Designing a nanobody against a RelE/StbE family toxin

A binder at this site must cover exposed hydrophobic side chains while accommodating the charged residues around them, which are costly to strip of water. The surface spans helices and a strand of a bacterial addiction module toxin of the RelE/StbE family.

Target sequence: MGFSIRIKQSAAKALAGIDKKDRLRLVSAIDELAENPYRGSALKGDLTGLRRIRVGNYRVVYEIREGELIVLVVRIAHRREVYRR

Starting nanobody: QLQLVESGGGLVQAGGSMRLSCAASGSDDFGYAGWHRQAPGKQRELVAAILDDVTRYDDSVKGRFTISRDNTKNTVYLQMNSLKVEDTAVYYCARLQKRGGGWVTYWGQGTQVTVSS

Predicted starting complex, target first:
């Protein structure tokens, strides 16, 4: 049984600004979370409840909504920008 | 809601060829399509993906499989040549559609590919 993948609007905007080769890698990696959403690292502190995977120089931050069987991607950023607003 | 119908699977002898199709019942919004497969006892894995004119393949299928898109038919294809027994799996296509405040991945029902020796 797999999770549904949803990409939040702000993350989708970030993704649209990334070059096609990296965008393709990112979308493919995100879709693979449907089978095993727990493979990402759990985040701590103010980001508790979120998880992260690495895709090349990018980081994908997501939430698992287990009761709804949804993986919600909340942020996609270059590794040097993932913690800036 | 985007509905996807995979077709083209079945039984084929090793060394043979097969073409999978993924037709959509509406416009996908991102220009992305991916083919994934799940063999018995294994996790679903990416096989090939396309975004506009850019493609990506798993190393195990490079040179044997080709992903392509026909926008006039809103259909994505996976041409599989030189098939091996280890290619046996259920193949799923994935496509994106804009929904509400973001994007959602939709999957087809899967089509079985069985490669016999």
């Amino acid at each position: 049984m797999g999770f549904s993948i949803r990409i939040k609007q702000s993350a989708a905007k970030a993704l649209a600004g990334i070059d096609k080769k990296d965008r393709l890698r990112l979308v493919s990696a995100i879709d693979e979370l449907a089978e095993n959403p727990y493979r990402g690292s759990a985040l701590k502190g103010d980001l508790t409840g979120l998880r992260r995977i690495r895709v090349g120089n990018y980081r994908v931050v997501y939430e698992i909504r287990e009761g709804e069987l949804i993986v919600l991607v909340v942020r996609i950023a270059h590794r040097r920008e993932v913690y800036r607003r | 809601q985007l509905q996807l119908v995979e077709s083209g699977g079945g039984l084929v002898q090793a060394g043979g060829s097969m073409r999978l199709s993924c037709a959509a019942s509406g416009s996908d919004d991102f220009g992305y399509a991916g083919w994934h497969r799940q063999a018995p006892g294994k996790q679903r894995e990416l096989v090939a993906a396309i975004l506009d004119d850019v493609t990506r393949y798993d190393d195990s299928v490079k040179g044997r499989f080709t992903i392509s898109r026909d926008n006039t038919k809103n259909t994505v294809y996976l041409q599989m040549n030189s098939l091996k027994v280890e290619d046996t799996a259920v193949y799923y296509c994935a496509r994106l559609q804009k929904r509400g405040g973001g994007w959602v991945t939709y999957w087809g029902q899967g089509t079985q590919v069985t490669v016999s020796s």

The structures and outcomes here are all computed, and experiments might show something different. Numbering is sequential along each chain, with no antibody scheme. Every replacement is in the nanobody, and each mutant is compared with the parent sequence, meaning the best design so far.

1. What does A94G, at the base of CDR3, do? Prediction: The rank is about the same, and the parent sequence stays. A94 only grazes target D31, and glycine keeps no lasting contact. Nearby, binder Y32 switches its hydrogen bond from target S28 to D31, while some packing elsewhere is lost. The alanine methyl appears to contribute little.

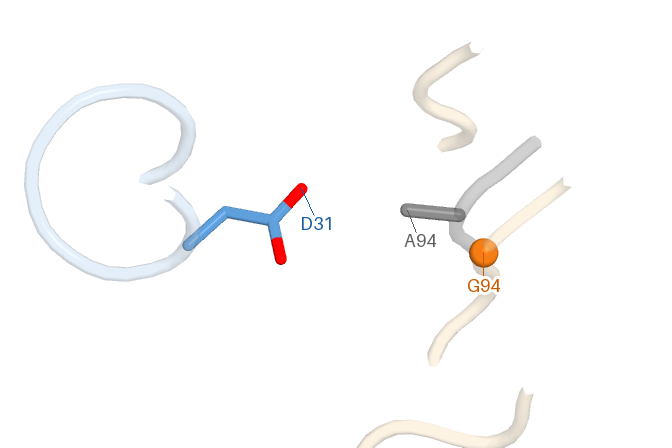
A94G is shown near target D31, with the old side chain in gray, the new in orange and the target in blue. Here and below, any dashes link polar atoms that lie close in one sampled model; a bond that most other predictions lack is treated as absent in the text.

2. How does the CDR3 charge reversal R99D fare? Prediction: The mutant ranks better and becomes the parent sequence. R99 has no stable partner on the target, whereas D99 forms a salt bridge with target R6. The benefit probably comes from that attraction, from removing a positive charge near an arginine, or from both.

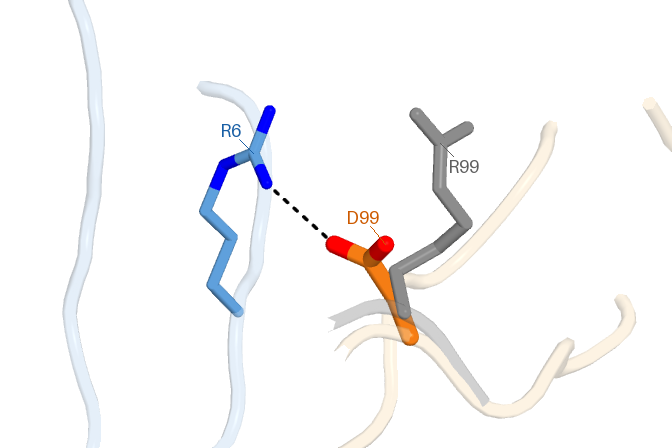
R99D is shown with target R6.

3. Does T105I in CDR3 change anything? Prediction: Predicted affinity holds level, so T105 stays. Both residues make a backbone hydrogen bond with target I5 and lie against target D31. Isoleucine gives up the hydroxyl's hydrogen bond to D31 and adds packing against I5, apparently an even exchange.

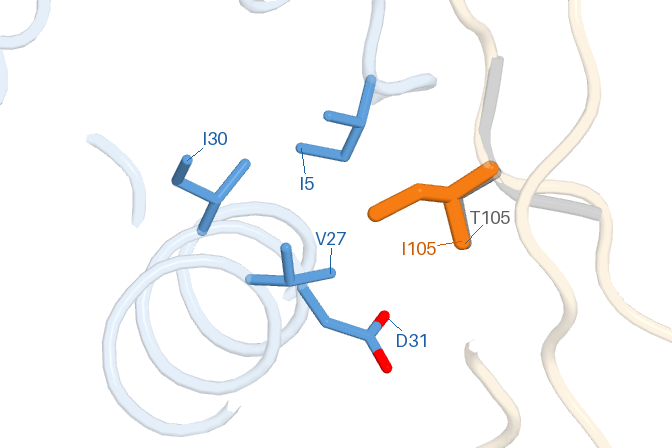
T105I is shown with target I5, V27, I30 and D31.

4. What follows from W103Y, a smaller aromatic residue in CDR3? Prediction: Predicted affinity rises, and the replacement is carried forward. Tyrosine retains the backbone hydrogen bond with target I7 and the contact with target A12, but loses tryptophan's packing against I7. No new contact explains the improvement.

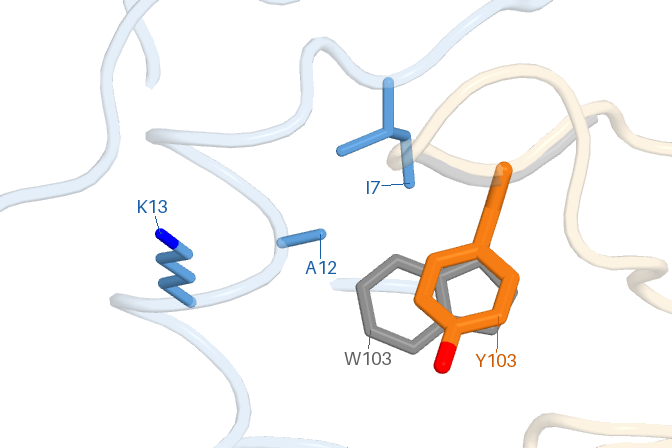
W103Y is shown with target I7, A12 and K13.

5. How does L51I in CDR2 combine with G101D, G102D and T105I in CDR3? Prediction: The combination ranks better, and all four replacements enter the parent sequence. Where G102 only skims the target, D102 rests against target R6 and K8, forms a salt bridge with R6 and hydrogen-bonds to the backbone of Q9. D101 remains marginal, near target Q9. I51 keeps leucine's contacts with target R23 and L24 but leaves K20, and I105 again gives up the hydrogen bond to target D31. Elsewhere, binder F30 trades target V27 for A12 and A16, and binder Y32 gains a hydrogen bond to target D31. An acid at 102 beside basic target residues is a plausible source of the gain, but no mutant isolates it.

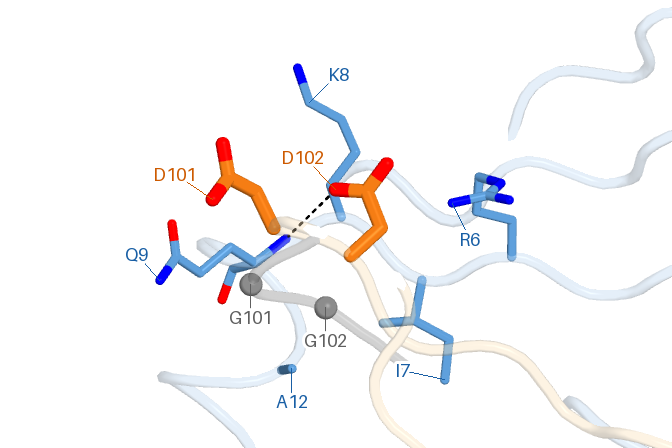
G102D and G101D are shown with target R6, I7, K8, Q9 and A12.

6. What is the effect of Y32H in CDR1? Prediction: Predicted affinity falls sharply, so tyrosine stays. Y32 spans target L24, V27 and D31 and hydrogen-bonds to D31, while histidine keeps only V27. Binder framework residues Q43 and L46 also lose their packing. The shorter ring seems unable to cover the hydrophobic part of this helix and reach the acid at once.

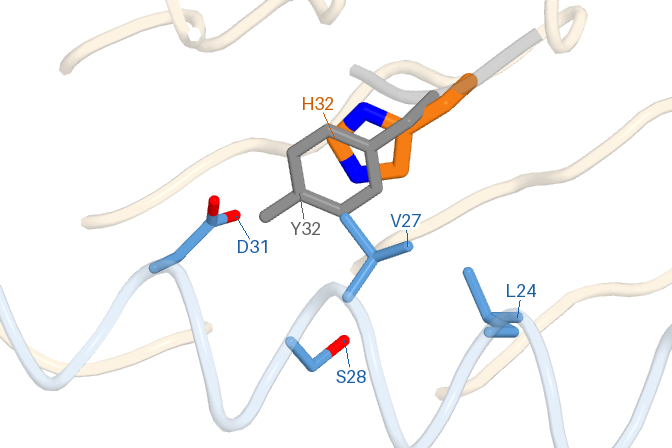
Y32H is shown with target L24, V27, S28 and D31.

7. What happens with I51D in CDR2 plus D101G, D102L and I105T in CDR3? Prediction: This mutant ranks far worse and is dropped. It cannot be placed reliably on the target, so its contacts are unknown. G101 and T105 restore starting residues, which points suspicion toward the other two: D51 puts a charge where isoleucine meets target L24, and L102 cannot form a salt bridge with target R6. Their separate costs are unresolved.

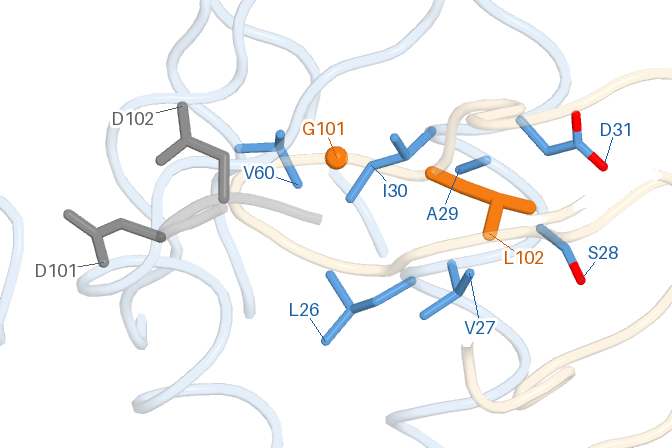
D102L and D101G are overlaid on the earlier design's pose, with target residues L26 through D31 and V60 drawn.

8. How does a mutant with F30D, V54M, D101S and Y103R, spread over all three CDRs, compare? Prediction: It ranks far below the parent sequence, which is retained. Its binding geometry is too uncertain to interpret. In the parent sequence, F30 lies against target A12, L15, A16 and R23, and Y103 also meets A12. Charged residues would probably suit this largely nonpolar patch poorly, although V54M, beside target K20 and L24, and D101S may contribute.

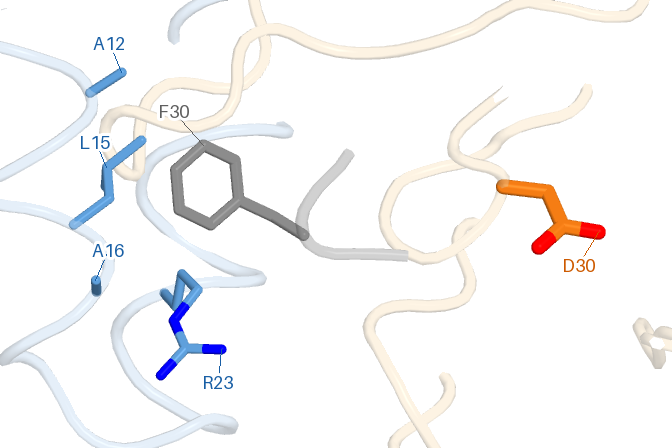
F30D is overlaid on the earlier design's pose, with target A12, L15, A16 and R23.

9. What does I105H do in CDR3? Prediction: There is a large fall in predicted affinity, and isoleucine stays. Histidine preserves the backbone hydrogen bond with target I5 and the packing against I5 and D31, and even adds a hydrogen bond to D31. However, binder L46 loses target S28 and E32, and binder V54 loses target L24. Since threonine and isoleucine rank alike, this spot may prefer a compact, beta-branched residue, with a ring disturbing the fit elsewhere.

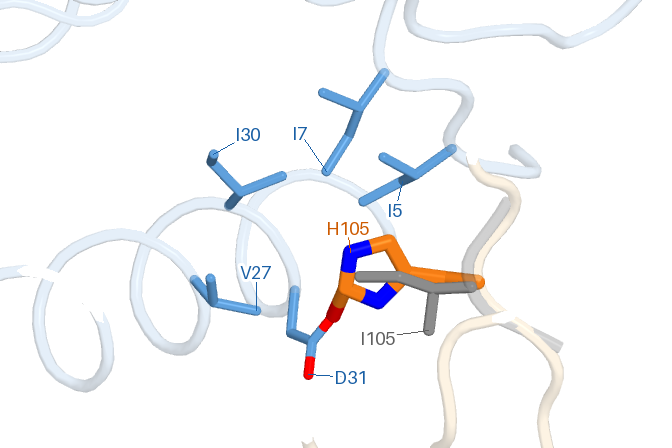
I105H is shown with target I5, I7, V27, I30 and D31.

10. Where do I50L, D52E and R56S in CDR2, with D99R in CDR3, leave the design? Prediction: It ranks worse, and none of the four is kept. Position 50 stays peripheral, E52 forms salt bridges with target K20 and R23 where D52 pairs with K20, and S56 largely withdraws from target L24. R99 replaces the salt bridge to target R6 with a nearby like charge. That reversal is the likeliest cause, given that mutant 2 tests the opposite replacement alone.

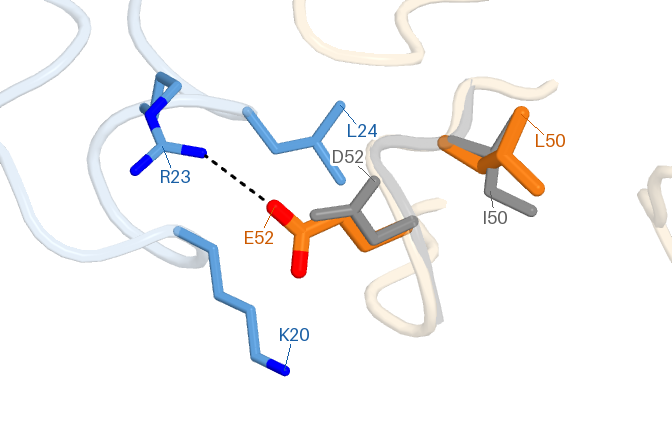
D52E and I50L are shown with target K20, R23 and L24.

11. What does R56S do by itself? Prediction: The rank hardly moves, and the parent sequence stands. Arginine leans against target L24, whereas serine only brushes L24 and S28. That packing appears dispensable, so R56S alone is unlikely to explain mutant 10.

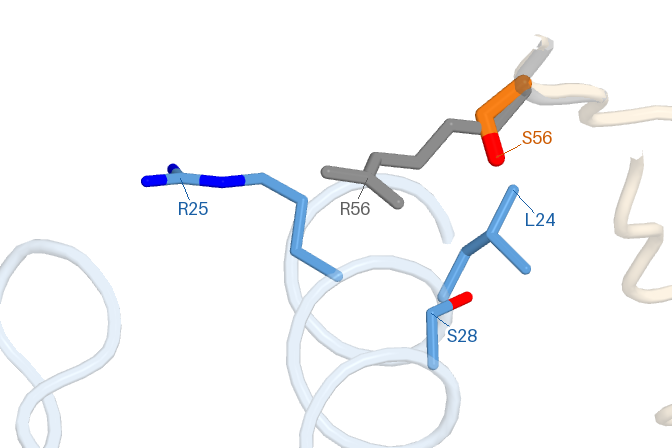
R56S is shown with target L24, R25 and S28.

12. How does G31N in CDR1 fare alongside D99G, D101G and I105T in CDR3? Prediction: Predicted affinity drops steeply, and the mutant is set aside. No trustworthy arrangement of the complex emerges. D99G removes an acid that pairs with target R6. G31 has no persistent target contact, but glycine may permit a loop shape that asparagine disturbs. Neither explanation is tested separately.

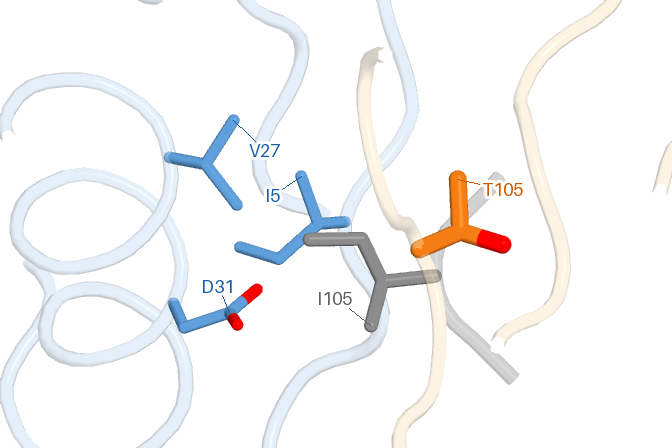
I105T is shown with target I5, V27 and D31.

13. Does the CDR2 charge reversal D53R matter? Prediction: The mutant ranks about level with the parent sequence and is not adopted. D53 only just reaches target K20, and arginine finds no regular partner. Binder V54 also loses contact with K20. Charge seems to matter less at this loosely engaged position than at 99.

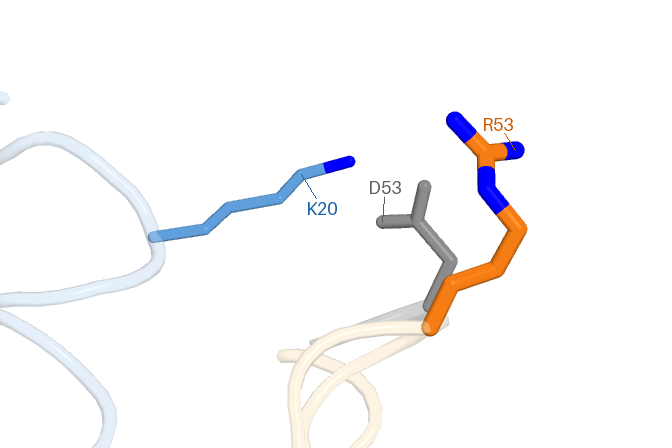
D53R is shown with target K20.

14. What results from F30I in CDR1, I50Y and T55F in CDR2, and V104E in CDR3? Prediction: The mutant ranks far worse and is discarded. Binder I30 no longer engages target A12, L15, A16 or R23, while positions 50 and 55 remain at the fringe of target L24. E104 adds a salt bridge to target R6, although binder D102 loses its packing there. Uncovering the phenylalanine's patch is a plausible cause, consistent with mutant 8, but both mutants carry other replacements.

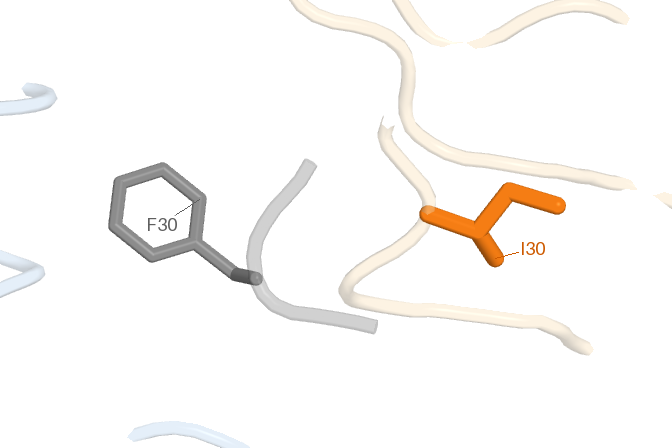
F30I is shown with the old binder overlaid on the new pose and no target residue near enough to draw.

15. What about the conservative CDR2 replacement R56K? Prediction: Predicted affinity is essentially unchanged, so R56 remains. Lysine lies against target L24 as arginine does. With serine also tolerated, this position appears to need neither length nor positive charge.

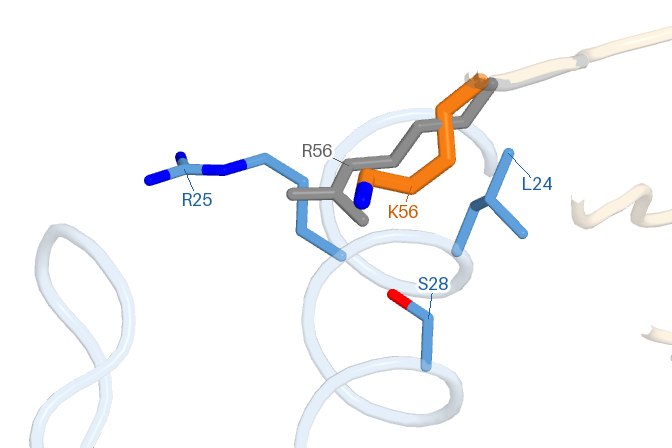
R56K is shown with target L24, R25 and S28.

16. How does the bulkier A94I fare at the base of CDR3? Prediction: It ranks about the same, and alanine stays. Isoleucine likewise makes only glancing contact with target D31. Neighbours adjust: binder L96 gains target I7, and binder Y32 gains a hydrogen bond to target S28 while losing packing against D31. Together with A94G, this suggests a position tolerant of size.

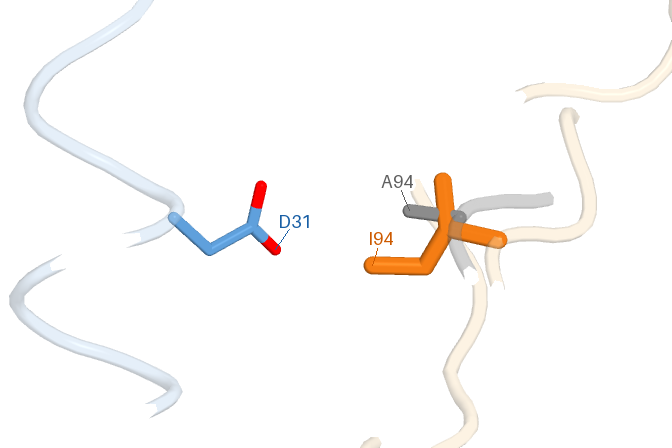
A94I is shown with target D31.

17. What does V104F do in CDR3? Prediction: The rank shows no clear change, and valine is kept. Both side chains rest against target R6, but the mutant loses the salt bridge from binder D99 to R6. The larger ring may compensate, or that bridge may matter less once binder D102 also pairs with R6.

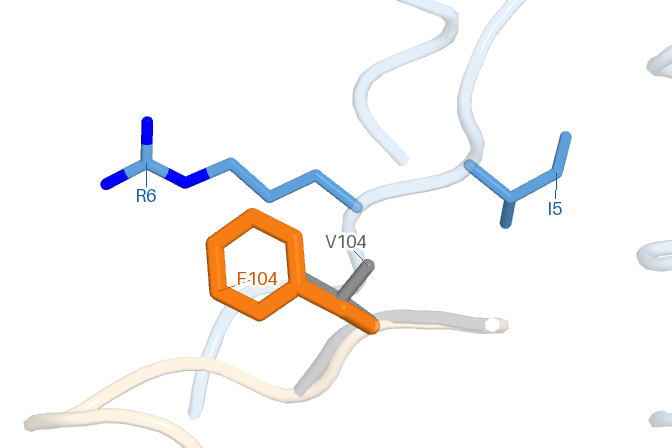
V104F is shown with target I5 and R6.

The best design overall is mutant 5, which carries L51I, R99D, G101D, G102D, W103Y and T105I. It ranks far better than the starting nanobody, and its interface is modelled with confidence.

Final sequence: QLQLVESGGGLVQAGGSMRLSCAASGSDDFGYAGWHRQAPGKQRELVAAIIDDVTRYDDSVKGRFTISRDNTKNTVYLQMNSLKVEDTAVYYCARLQKDGDDYVIYWGQGTQVTVSS

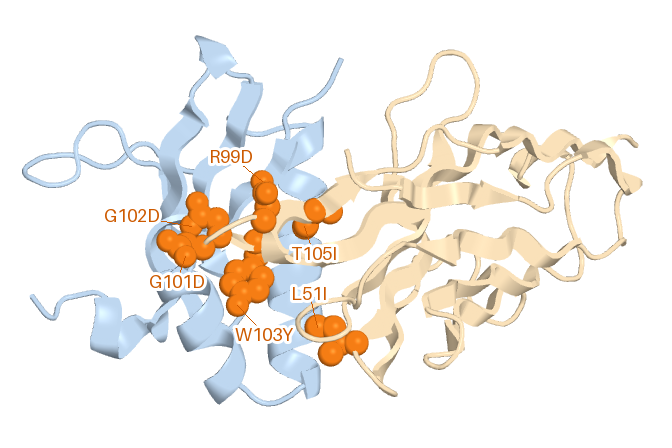
The final complex has the target in pale blue and the binder in pale orange, with side chains that differ from the start as orange spheres.

The predictions favor a binder whose CDR3 pairs its backbone with target I5 and I7 through positions 105 and 103. Tyrosine is preferred to tryptophan at 103, and either isoleucine or threonine suits 105. Acidic side chains are favored near target R6 and K8, with direct evidence for binder D99 and evidence only from combinations for D102.

Along the helices, the predictions favor binder Y32, which covers target L24 and V27 and hydrogen-bonds to D31. Less directly, they support phenylalanine at 30 against target A12, L15 and A16, and an aliphatic residue at 51 against target R23 and L24. Binder positions 53, 56, 94 and 104 tolerate the single replacements tried.

The predictions argue against histidine at binder positions 32 and 105, arginine at 99 and, more tentatively, charges on the nonpolar patches. An added hydrogen bond or salt bridge is no assurance of higher predicted affinity when packing is lost elsewhere.